Q: The target is a bacterial ATP-binding cassette domain-containing protein: RSAMVFQHHNLFPHLTVLQNVIEGPVHAHGVPKAEAVARAEALIARVGLTEKRDAYPSELSGGQQQRVGIVRALALQPDLLLFDEPTSAL

The starting antibody Fv, numbered sequentially along each chain, is: VH: QVQLEQSGAEVKKPGSSVKVSCKASGPGFIRHPISWVRQAPGQGLEWMGRILPLFDTTNYAQKFQGRVTFTADKSTATSYMELRSLKSEDTAVYYCARDFDILIIQSMEVWGLGTTVTVSS VL: DIVMTQSPLSLPVIPGEPASISCRSSQSVRNSEGLIFLDWYLQKPGQSPQLLIYLNVIRESGVPDRFSGSGSGTDFTLTISRVEAEDVGVYYCLQSLQNSPPTFGGGTKLEIK

Here is the predicted structure of the unmutated complex.
């Protein structure tokens, strides 16, 4: 019912935080991997999860898992603009 | 660290216009929308609209459509809000605020100190 | 426009006790991906508003962890686990769902008894 519950249940347990965030963009939307990674890293940093980039969901608190779910949902937005990298296609 | 410096208080007569400036110090002016929010005395917050300097795109709340204009000067990192045909009901503190550079998030992360505009005959 | 209704209008508290502030939206503020576009702001006496929480649950940098957001559907809550004297001021919720203009709630004044 809460956003935490729904987003928490959608994380792939065998993928890292970074891998969870890029999964949709790379495989469903055809975003080049380098671009998807740059976008994901910027989003992960904004929610305070830089130190958990390479962690798996089982290593995260419930609140951290919720933030990963939010970042994953943000990464799927078609109107996302990020300007953190000079080489970004954004 | 970003800071927003707003122009000083203004006293205006009904029917006139006011133009409030909002100068950003620090990086990122072009990529962050600037929102404008006002607060009448003893009242709550009222969103007026925002401008994205990167594309000069504006969104105005319907209440202000036709009476307000936002502009941005990229060379000085300054945005402006001009409100025309002033009425006594426009007496308020006018805030500028910087939004996140993630455009779907319309959250206002940094606020100016506000500019008091008083409209009296 | 989406109407945001806050309660209570005024909330007297004793320092050290918890507080909860309610915000209700006239329609969903969740997009198709499940993101909830609900912010909380605090305006301390004589100051500009400051962002506390965005996307319903993400605490802005520098905001103490005694502040948390929760809720879903149309009912949202800001919780302060232990109120401190510095927490006095007016709390506003804001919805910013993209196909609707952002709208603030009417505010909740938190004050020390």
């Amino acid at each position: 019912r809460s956003a935490m519950v729904f987003q928490h249940h959608n994380l792939f347990p065998h993928l890292t935080v970074l891998q969870n965030v890029i999964e949709g963009p790379v495989h469903a939307h055809g975003v080049p991997k380098a671009e998807a990674v740059a976008r994901a890293e910027a989003l992960i940093a904004r929610v305070g999860l830089t130190e958990k980039r390479d962690a798996y969901p089982s290593e995260l608190s419930g609140g951290q898992q919720q933030r990963v779910g939010i970042v994953r949902a943000l990464a799927l937005q078609p109107d996302l603009l990020l300007f953190d990298e000079p080489t970004s296609a954004l | 660290q970003v800071q927003l410096e707003q122009s000083g208080a203004e006293v205006k007569k009904p029917g006139s216009s006011v133009k409030v400036s909002c100068k950003a110090s620090g990086p990122g002016f072009i990529r962050h929308p600037i929102s404008w929010v006002r607060q009448a005395p003893g009242q709550g917050l009222e969103w007026m609209g925002r401008i994205l300097p990167l594309f000069d795109t504006t969104n105005y709340a319907q209440k202000f459509q036709g009476r307000v204009t936002f502009t941005a000067d990229k060379s000085t990192a300054t945005s402006y809000m001009e409100l025309r045909s002033l009425k006594s009901e426009d007496t308020a503190v006018y805030y500028c605020a910087r939004d996140f550079d993630i455009l779907i998030i319309q959250s206002m992360e940094v606020w100016g100190l506000g500019t008091t505009v008083t409209v009296s005959s | 426009d989406i109407v945001m209704t806050q309660s209570p209008l005024s909330l007297p508290v004793i320092p050290g006790e918890p507080a909860s502030i309610s915000c209700r939206s006239s329609q969903s503020v969740r997009n198709s991906e499940g993101l909830i576009f609900l912010d909380w702001y605090l305006q301390k006496p004589g100051q500009s508003p400051q962002l506390l929480i965005y996307l319903n649950v993400i605490r802005e940098s520098g905001v103490p962890d005694r502040f948390s957001g929760s809720g879903s559907g149309t009912d949202f809550t800001l919780t302060i686990s232990r109120v401190e004297a510095e927490d006095v001021g007016v709390y506003y919720c804001l919805q910013s769902l993209q196909n609707s203009p952002p709208t603030f709630g009417g505010g909740t004044k938190l004050e020390i008894k």

All structures and binding effects here are computed, not measured in a laboratory.

How does binding shift, if at all, with heavy-chain T57S and light-chain S96G? Neither original residue steadily touches the target.

A: It isn't predicted to shift, so the start remains the reference. Neither replacement makes steady contact, though the pose moves, separating heavy-chain I102 from target L43 and light-chain L35 from target Q77.

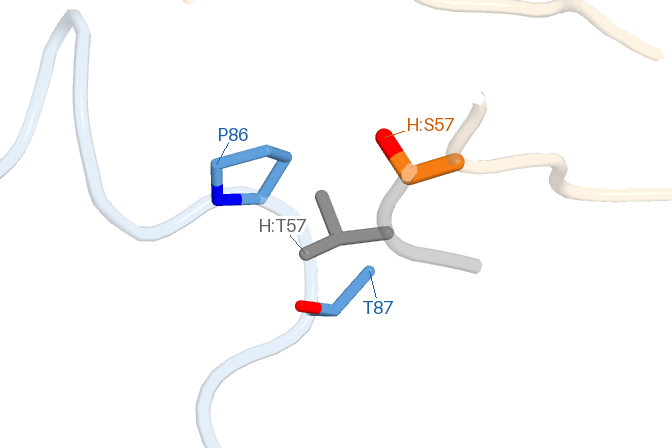
Heavy-chain T57S with target P86 and T87, showing the old side chain in gray, the new in orange and the target in blue. These views use one predicted model apiece and draw its polar contacts as dashes; some don't hold up in repeat predictions, and the text doesn't count them.

Q: Which direction does binding take with light-chain L35I and I58V? L35 rests against target I70, A73, L74 and Q77, and I58 against V47, R67 and I70.

A: Downward in the prediction, with no reliable pose. Either swap could loosen the fit against these largely hydrophobic helical surfaces.

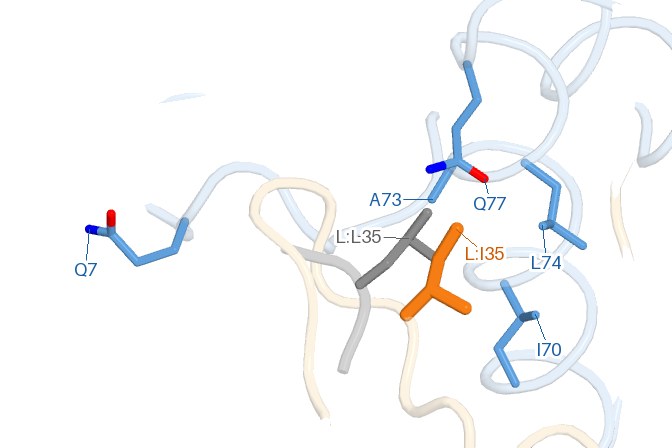
Light-chain L35I with target I70, A73, L74 and Q77.

Q: How would heavy-chain D101W fare with light-chain N31S, E33Q and L35T? D101 forms a salt bridge with target R46, N31 hydrogen-bonds to Q77, E33 grazes A73, L76 and Q77, and L35 covers the hydrophobic patch.

A: Likely worse than the reference. The modelled placement is uncertain, and with several contacts altered, no single swap can be blamed.

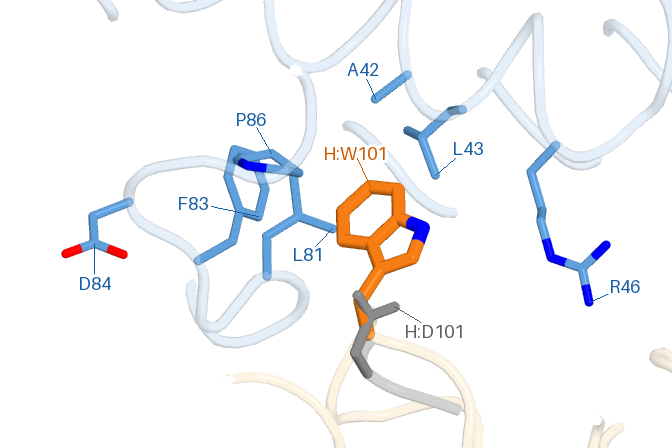
Heavy-chain D101W with target L43, R46 and D84.

Q: Does binding shift with heavy-chain R31L and light-chain E33L, L35M and Q98V? R31 has no steady partner, E33 and L35 sit near target A73, and Q98 hydrogen-bonds to target D79.

A: Predicted binding drops sharply, without a dependable pose. Valine cannot keep that hydrogen bond, though the other swaps may matter too.

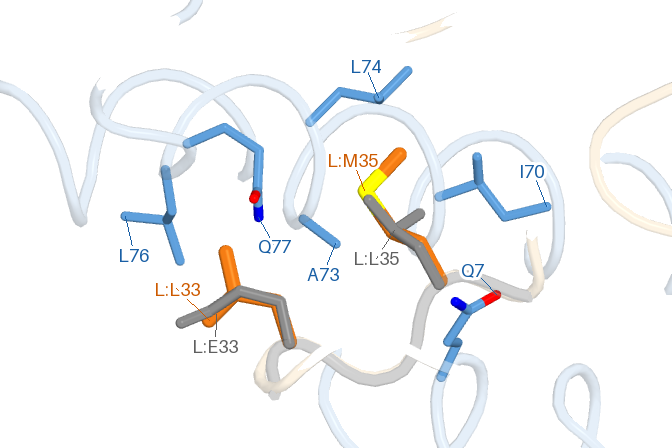
Light-chain L35M and E33L, overlaid on the reference pose, with target A73, L74 and Q77.

Q: Which way does light-chain L35H alone move binding? The CDR-L1 leucine meets target I70, A73, L74 and Q77.

A: Steeply downward, by prediction, and no clear pose emerges. A polar ring probably suits this greasy patch poorly.

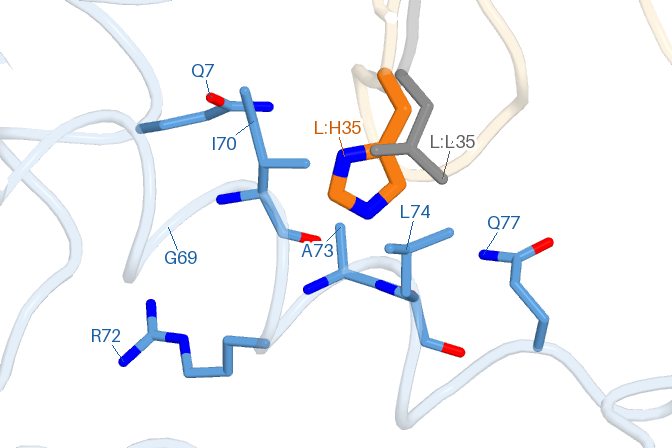
Light-chain L35H, overlaid on the reference pose, with target I70, A73 and L74.

Q: How would heavy-chain L54F and F55W fare with light-chain Y54R and L55F? The heavy-chain pair makes no steady contact; light-chain Y54 hydrogen-bonds to target R46's backbone, and L55 touches L74.

A: Likely far worse, with no trustworthy pose. Arginine near target R46 might be repelled, or the larger rings might crowd the interface.

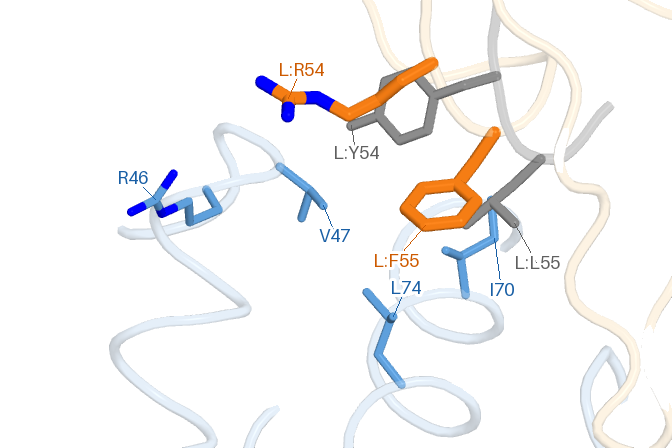
Light-chain L55F and Y54R with target R46, V47 and L74.

Q: Is there a shift with light-chain E33T? The glutamate only brushes target A73, L76 and Q77.

A: Essentially none is predicted, so the reference stays. The pose moves, and threonine touches and hydrogen-bonds to Q77. That bond may merely replace one with water.

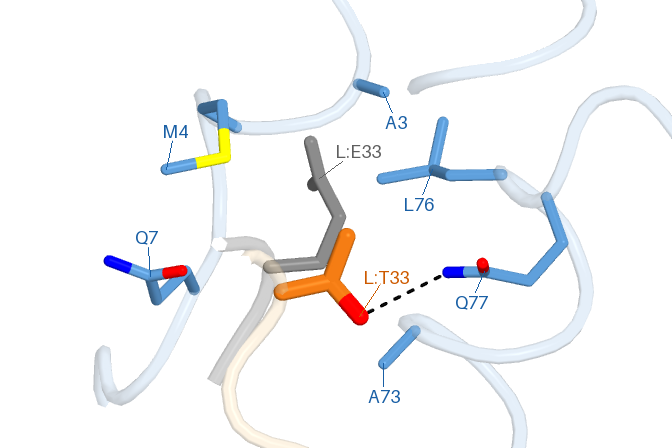
Light-chain E33T with target A73, L76 and Q77.

Q: What direction follows from heavy-chain I102V and I104S with light-chain R30K and L55E? I102 contacts target L43, I104 meets L74 and Q77, L55 also meets L74, and R30 has no steady partner.

A: Predicted binding deteriorates greatly, and the pose is unresolved. Putting two polar residues beside L74 plausibly costs hydrophobic contact.

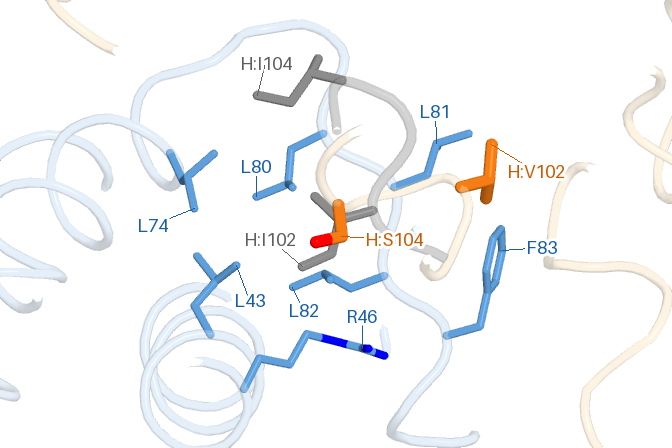
Heavy-chain I102V and I104S, overlaid on the reference pose, with target L43 and L74.

Q: How would light-chain L35M fare by itself, replacing the leucine against target I70, A73, L74 and Q77?

A: Likely far worse, with no convincing pose. Methionine is hydrophobic too, so a compact, branched shape seems to matter here.

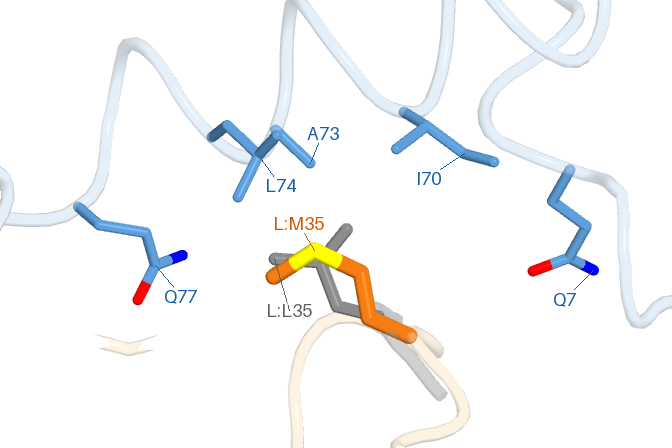
Light-chain L35M with target I70, A73 and L74.

Q: How does binding shift with light-chain R30L, I36Y, L55P and V57I? The first two lack steady contacts, while L55 touches target L74 and V57 touches Q66.

A: Strongly downward in the prediction, leaving the placement uncertain. Proline might distort CDR-L2, but its effect isn't isolated.

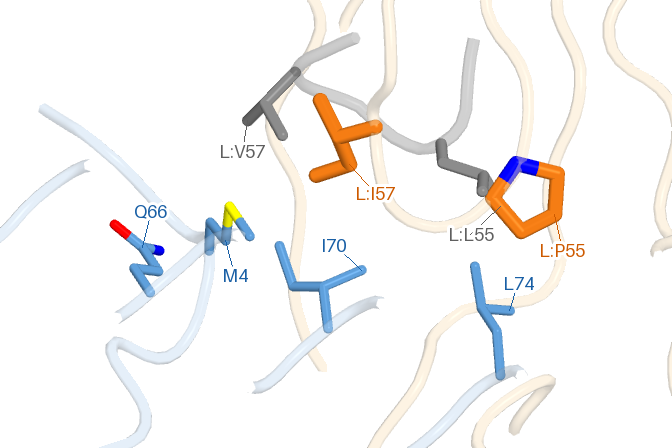
Light-chain V57I and L55P with target Q66, I70 and L74.

Q: Which way does binding go with heavy-chain R31D and light-chain G34L, L35F and L55M? R31 lacks a steady partner, G34 skims target Q7, and both leucines contact L74.

A: Far downward, as computed, with no settled pose. Phenylalanine may fit the L35 site badly, though three other swaps accompany it.

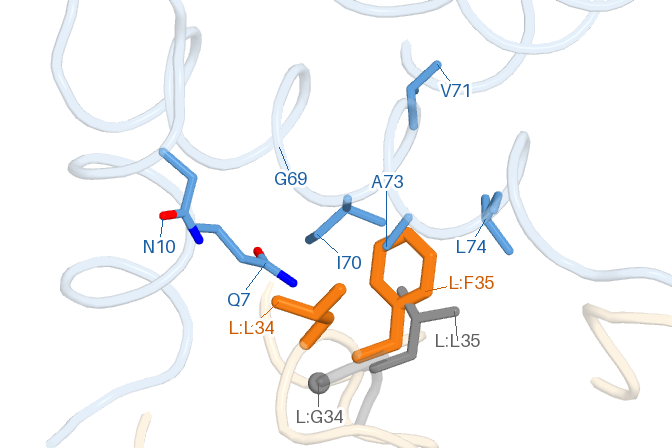
Light-chain L35F and G34L, overlaid on the reference pose, with target Q7, I70 and L74.

Q: How would heavy-chain I105V and light-chain N31T fare? I105 leans on target L74, and N31 hydrogen-bonds to Q77.

A: Likely worse than the reference, and the pose is unreliable. Both replacements have less reach and may fall short of their partners.

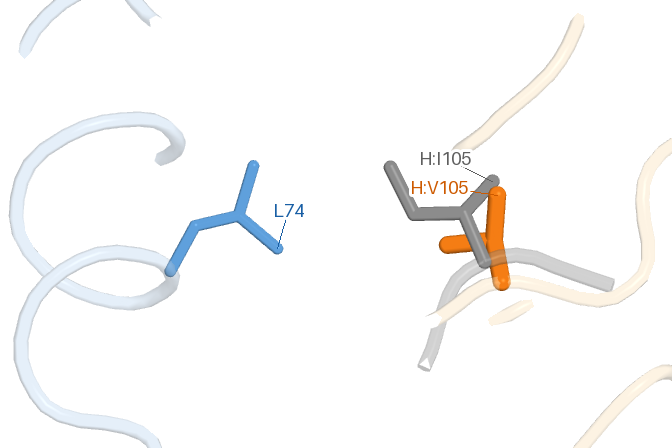
Heavy-chain I105V, overlaid on the reference pose, with target L74.

Q: Does binding shift with heavy-chain D101P and light-chain N31Y? They replace the salt bridge to target R46 and the hydrogen bond to Q77.

A: It is predicted to shift upward, making this the reference. Proline lies against R46 and tyrosine against Q77. As the pose moves, light-chain S32 hydrogen-bonds to Q77 and E33 meets A73, while light-chain L35 loses I70 and heavy-chain I102 loses L43. A stiffer CDR-H3 or tyrosine's broad ring could explain the gain.

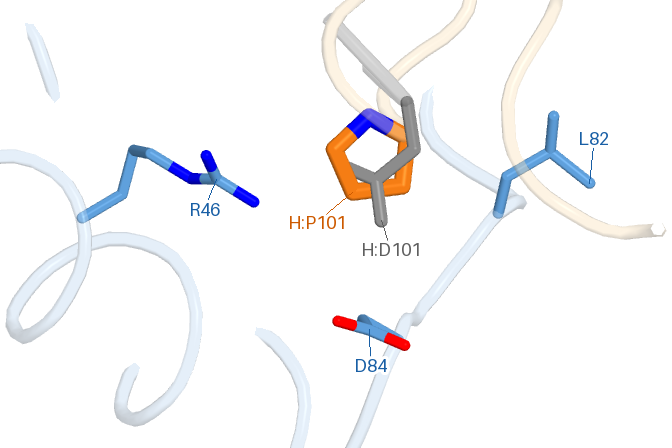
Heavy-chain D101P with target R46, L82 and D84.

Q: What direction comes from heavy-chain I104L with light-chain Y31H, G34A and I58W? I104 touches target L74 and Q77, Y31 touches Q77, G34 grazes F6, and I58 meets V47, R67 and I70.

A: Sharply downward in the prediction, without a credible pose. Tryptophan may be too bulky for the I58 site, among other possible causes.

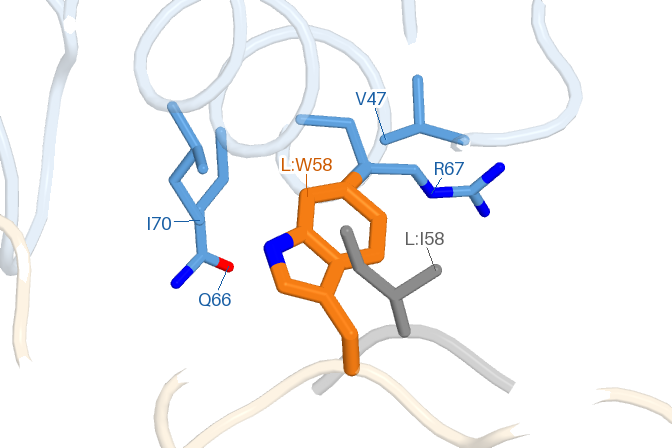
Light-chain I58W with target V47, R67 and I70.

Q: How would light-chain G34E fare? The glycine has only slight contact with target F6.

A: Likely better, and it becomes the reference. Glutamate lies along target G69, I70 and A73, suggesting that its added reach helps cover the helix. Light-chain Y31 takes over the Q77 hydrogen bond from S32, and E33 loses A73 and L76.

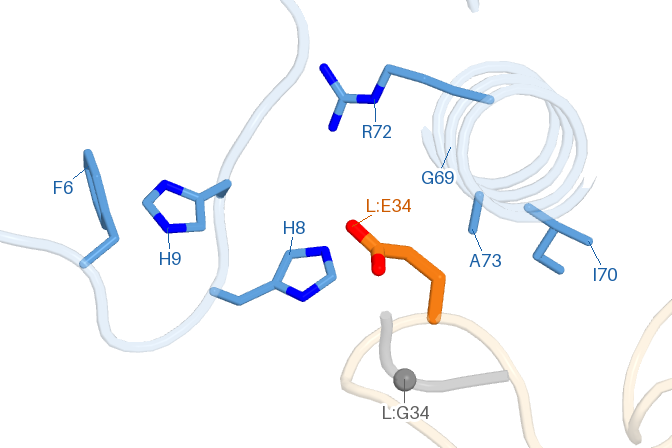
Light-chain G34E with target G69, I70 and A73.

Q: Is binding shifted by heavy-chain P27T and I102L with light-chain E33K and L35N? P27 brushes target E85, I102 now contacts F83, E33 skims H9, and L35 covers A73 and L74.

A: Predicted binding falls steeply, and no firm pose appears. Polar asparagine on the hydrophobic patch is a plausible, unisolated cause.

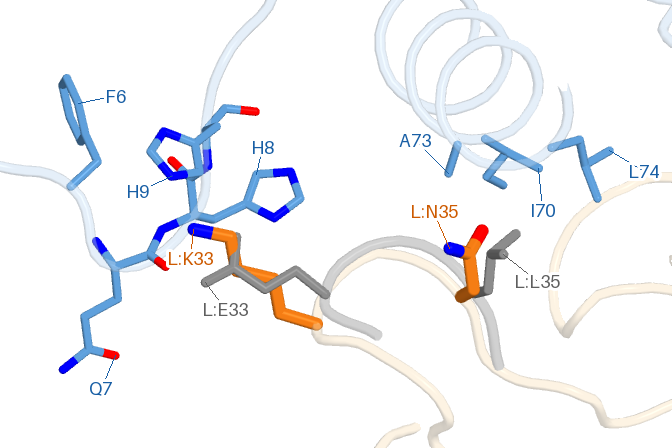
Light-chain L35N and E33K, overlaid on the reference pose, with target H9, A73 and L74.

Q: Which way does binding move with heavy-chain I102T and light-chain L35I? The originals touch target F83 and the A73–L74 pair, respectively.

A: No real change is predicted, so the reference stands. Threonine meets L80 and F83, isoleucine keeps A73 and L74, and light-chain E34 loses I70. The earlier setback with L35I may therefore reflect I58V or the different surroundings.

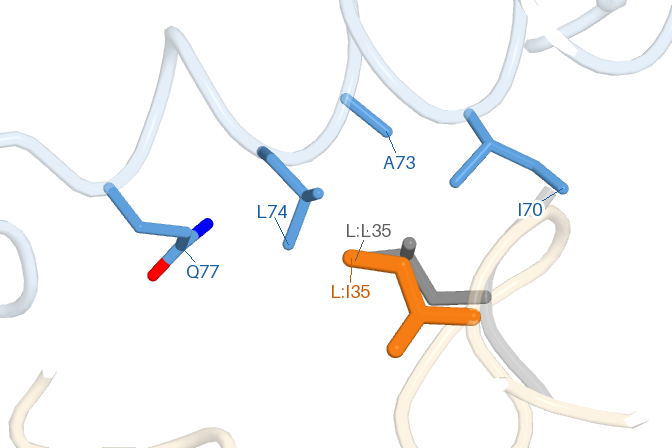
Light-chain L35I with target I70, A73 and L74.

Q: How would heavy-chain R31Y, P101D and L103N fare with light-chain V57Y? R31 grazes target L81, L82 and D84, P101 now touches F83, L103 touches L81, and V57 touches Q66.

A: Likely better, so all four are kept. Heavy-chain N103 hydrogen-bonds to the backbone of target D79 and L81 and nestles against L80, L81 and F83. The restored D101 makes a backbone-to-backbone bond with F83, despite sitting near like-charged D84. Heavy-chain Y31 covers F83 and D84, L52 gains F83 and I104 gains L80, while light-chain Y57 spans Q66 and I70. Gripping the loop's backbone probably helps, but no swap earns sole credit.

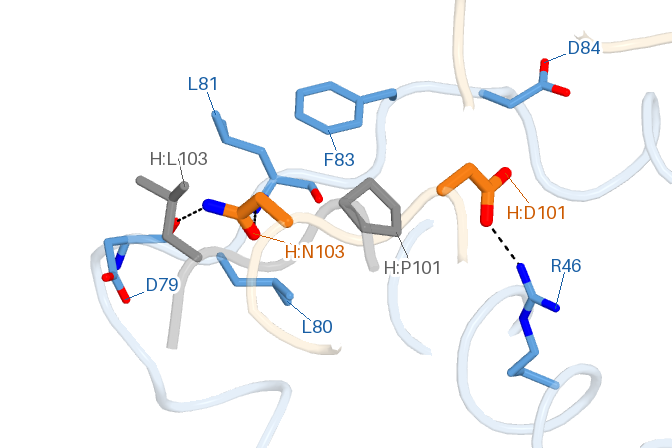
Heavy-chain L103N and P101D with target D79, L81, F83 and D84.

Q: Which design is best overall?

A: That last variant, predicted to bind far better than the start, with moderate confidence in its interface. It carries heavy-chain R31Y and L103N with light-chain N31Y, G34E and V57Y: VH: QVQLEQSGAEVKKPGSSVKVSCKASGPGFIYHPISWVRQAPGQGLEWMGRILPLFDTTNYAQKFQGRVTFTADKSTATSYMELRSLKSEDTAVYYCARDFDINIIQSMEVWGLGTTVTVSS VL: DIVMTQSPLSLPVIPGEPASISCRSSQSVRYSEELIFLDWYLQKPGQSPQLLIYLNYIRESGVPDRFSGSGSGTDFTLTISRVEAEDVGVYYCLQSLQNSPPTFGGGTKLEIK

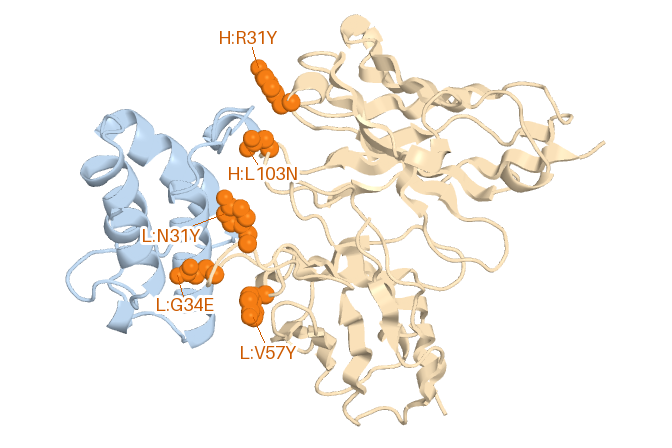
The final complex, with the target pale blue, the binder pale orange and side chains differing from the start as orange spheres.

Q: What does this target want from a binder?

A: The predictions favor branched hydrophobic side chains on the helical patch of target V47, I70, A73 and L74, supplied by light-chain L35 and I58 and heavy-chain I104 and I105. Around it, they favor reach and broad rings: light-chain E34 along the helix, Y31 at Q77 and Y57 at Q66 and I70.

The target's D79–D84 loop appears to suit backbone hydrogen bonds from heavy-chain D101 and N103, with heavy-chain Y31 over F83. Target R46 takes a salt bridge from heavy-chain E109 and a backbone hydrogen bond from light-chain Y54.

The predictions argue most clearly against histidine or methionine at light-chain 35. Polar residues beside target L74, replacement of light-chain L55 and bulk at light-chain 58 also look unfavorable, though that evidence comes only from combined swaps.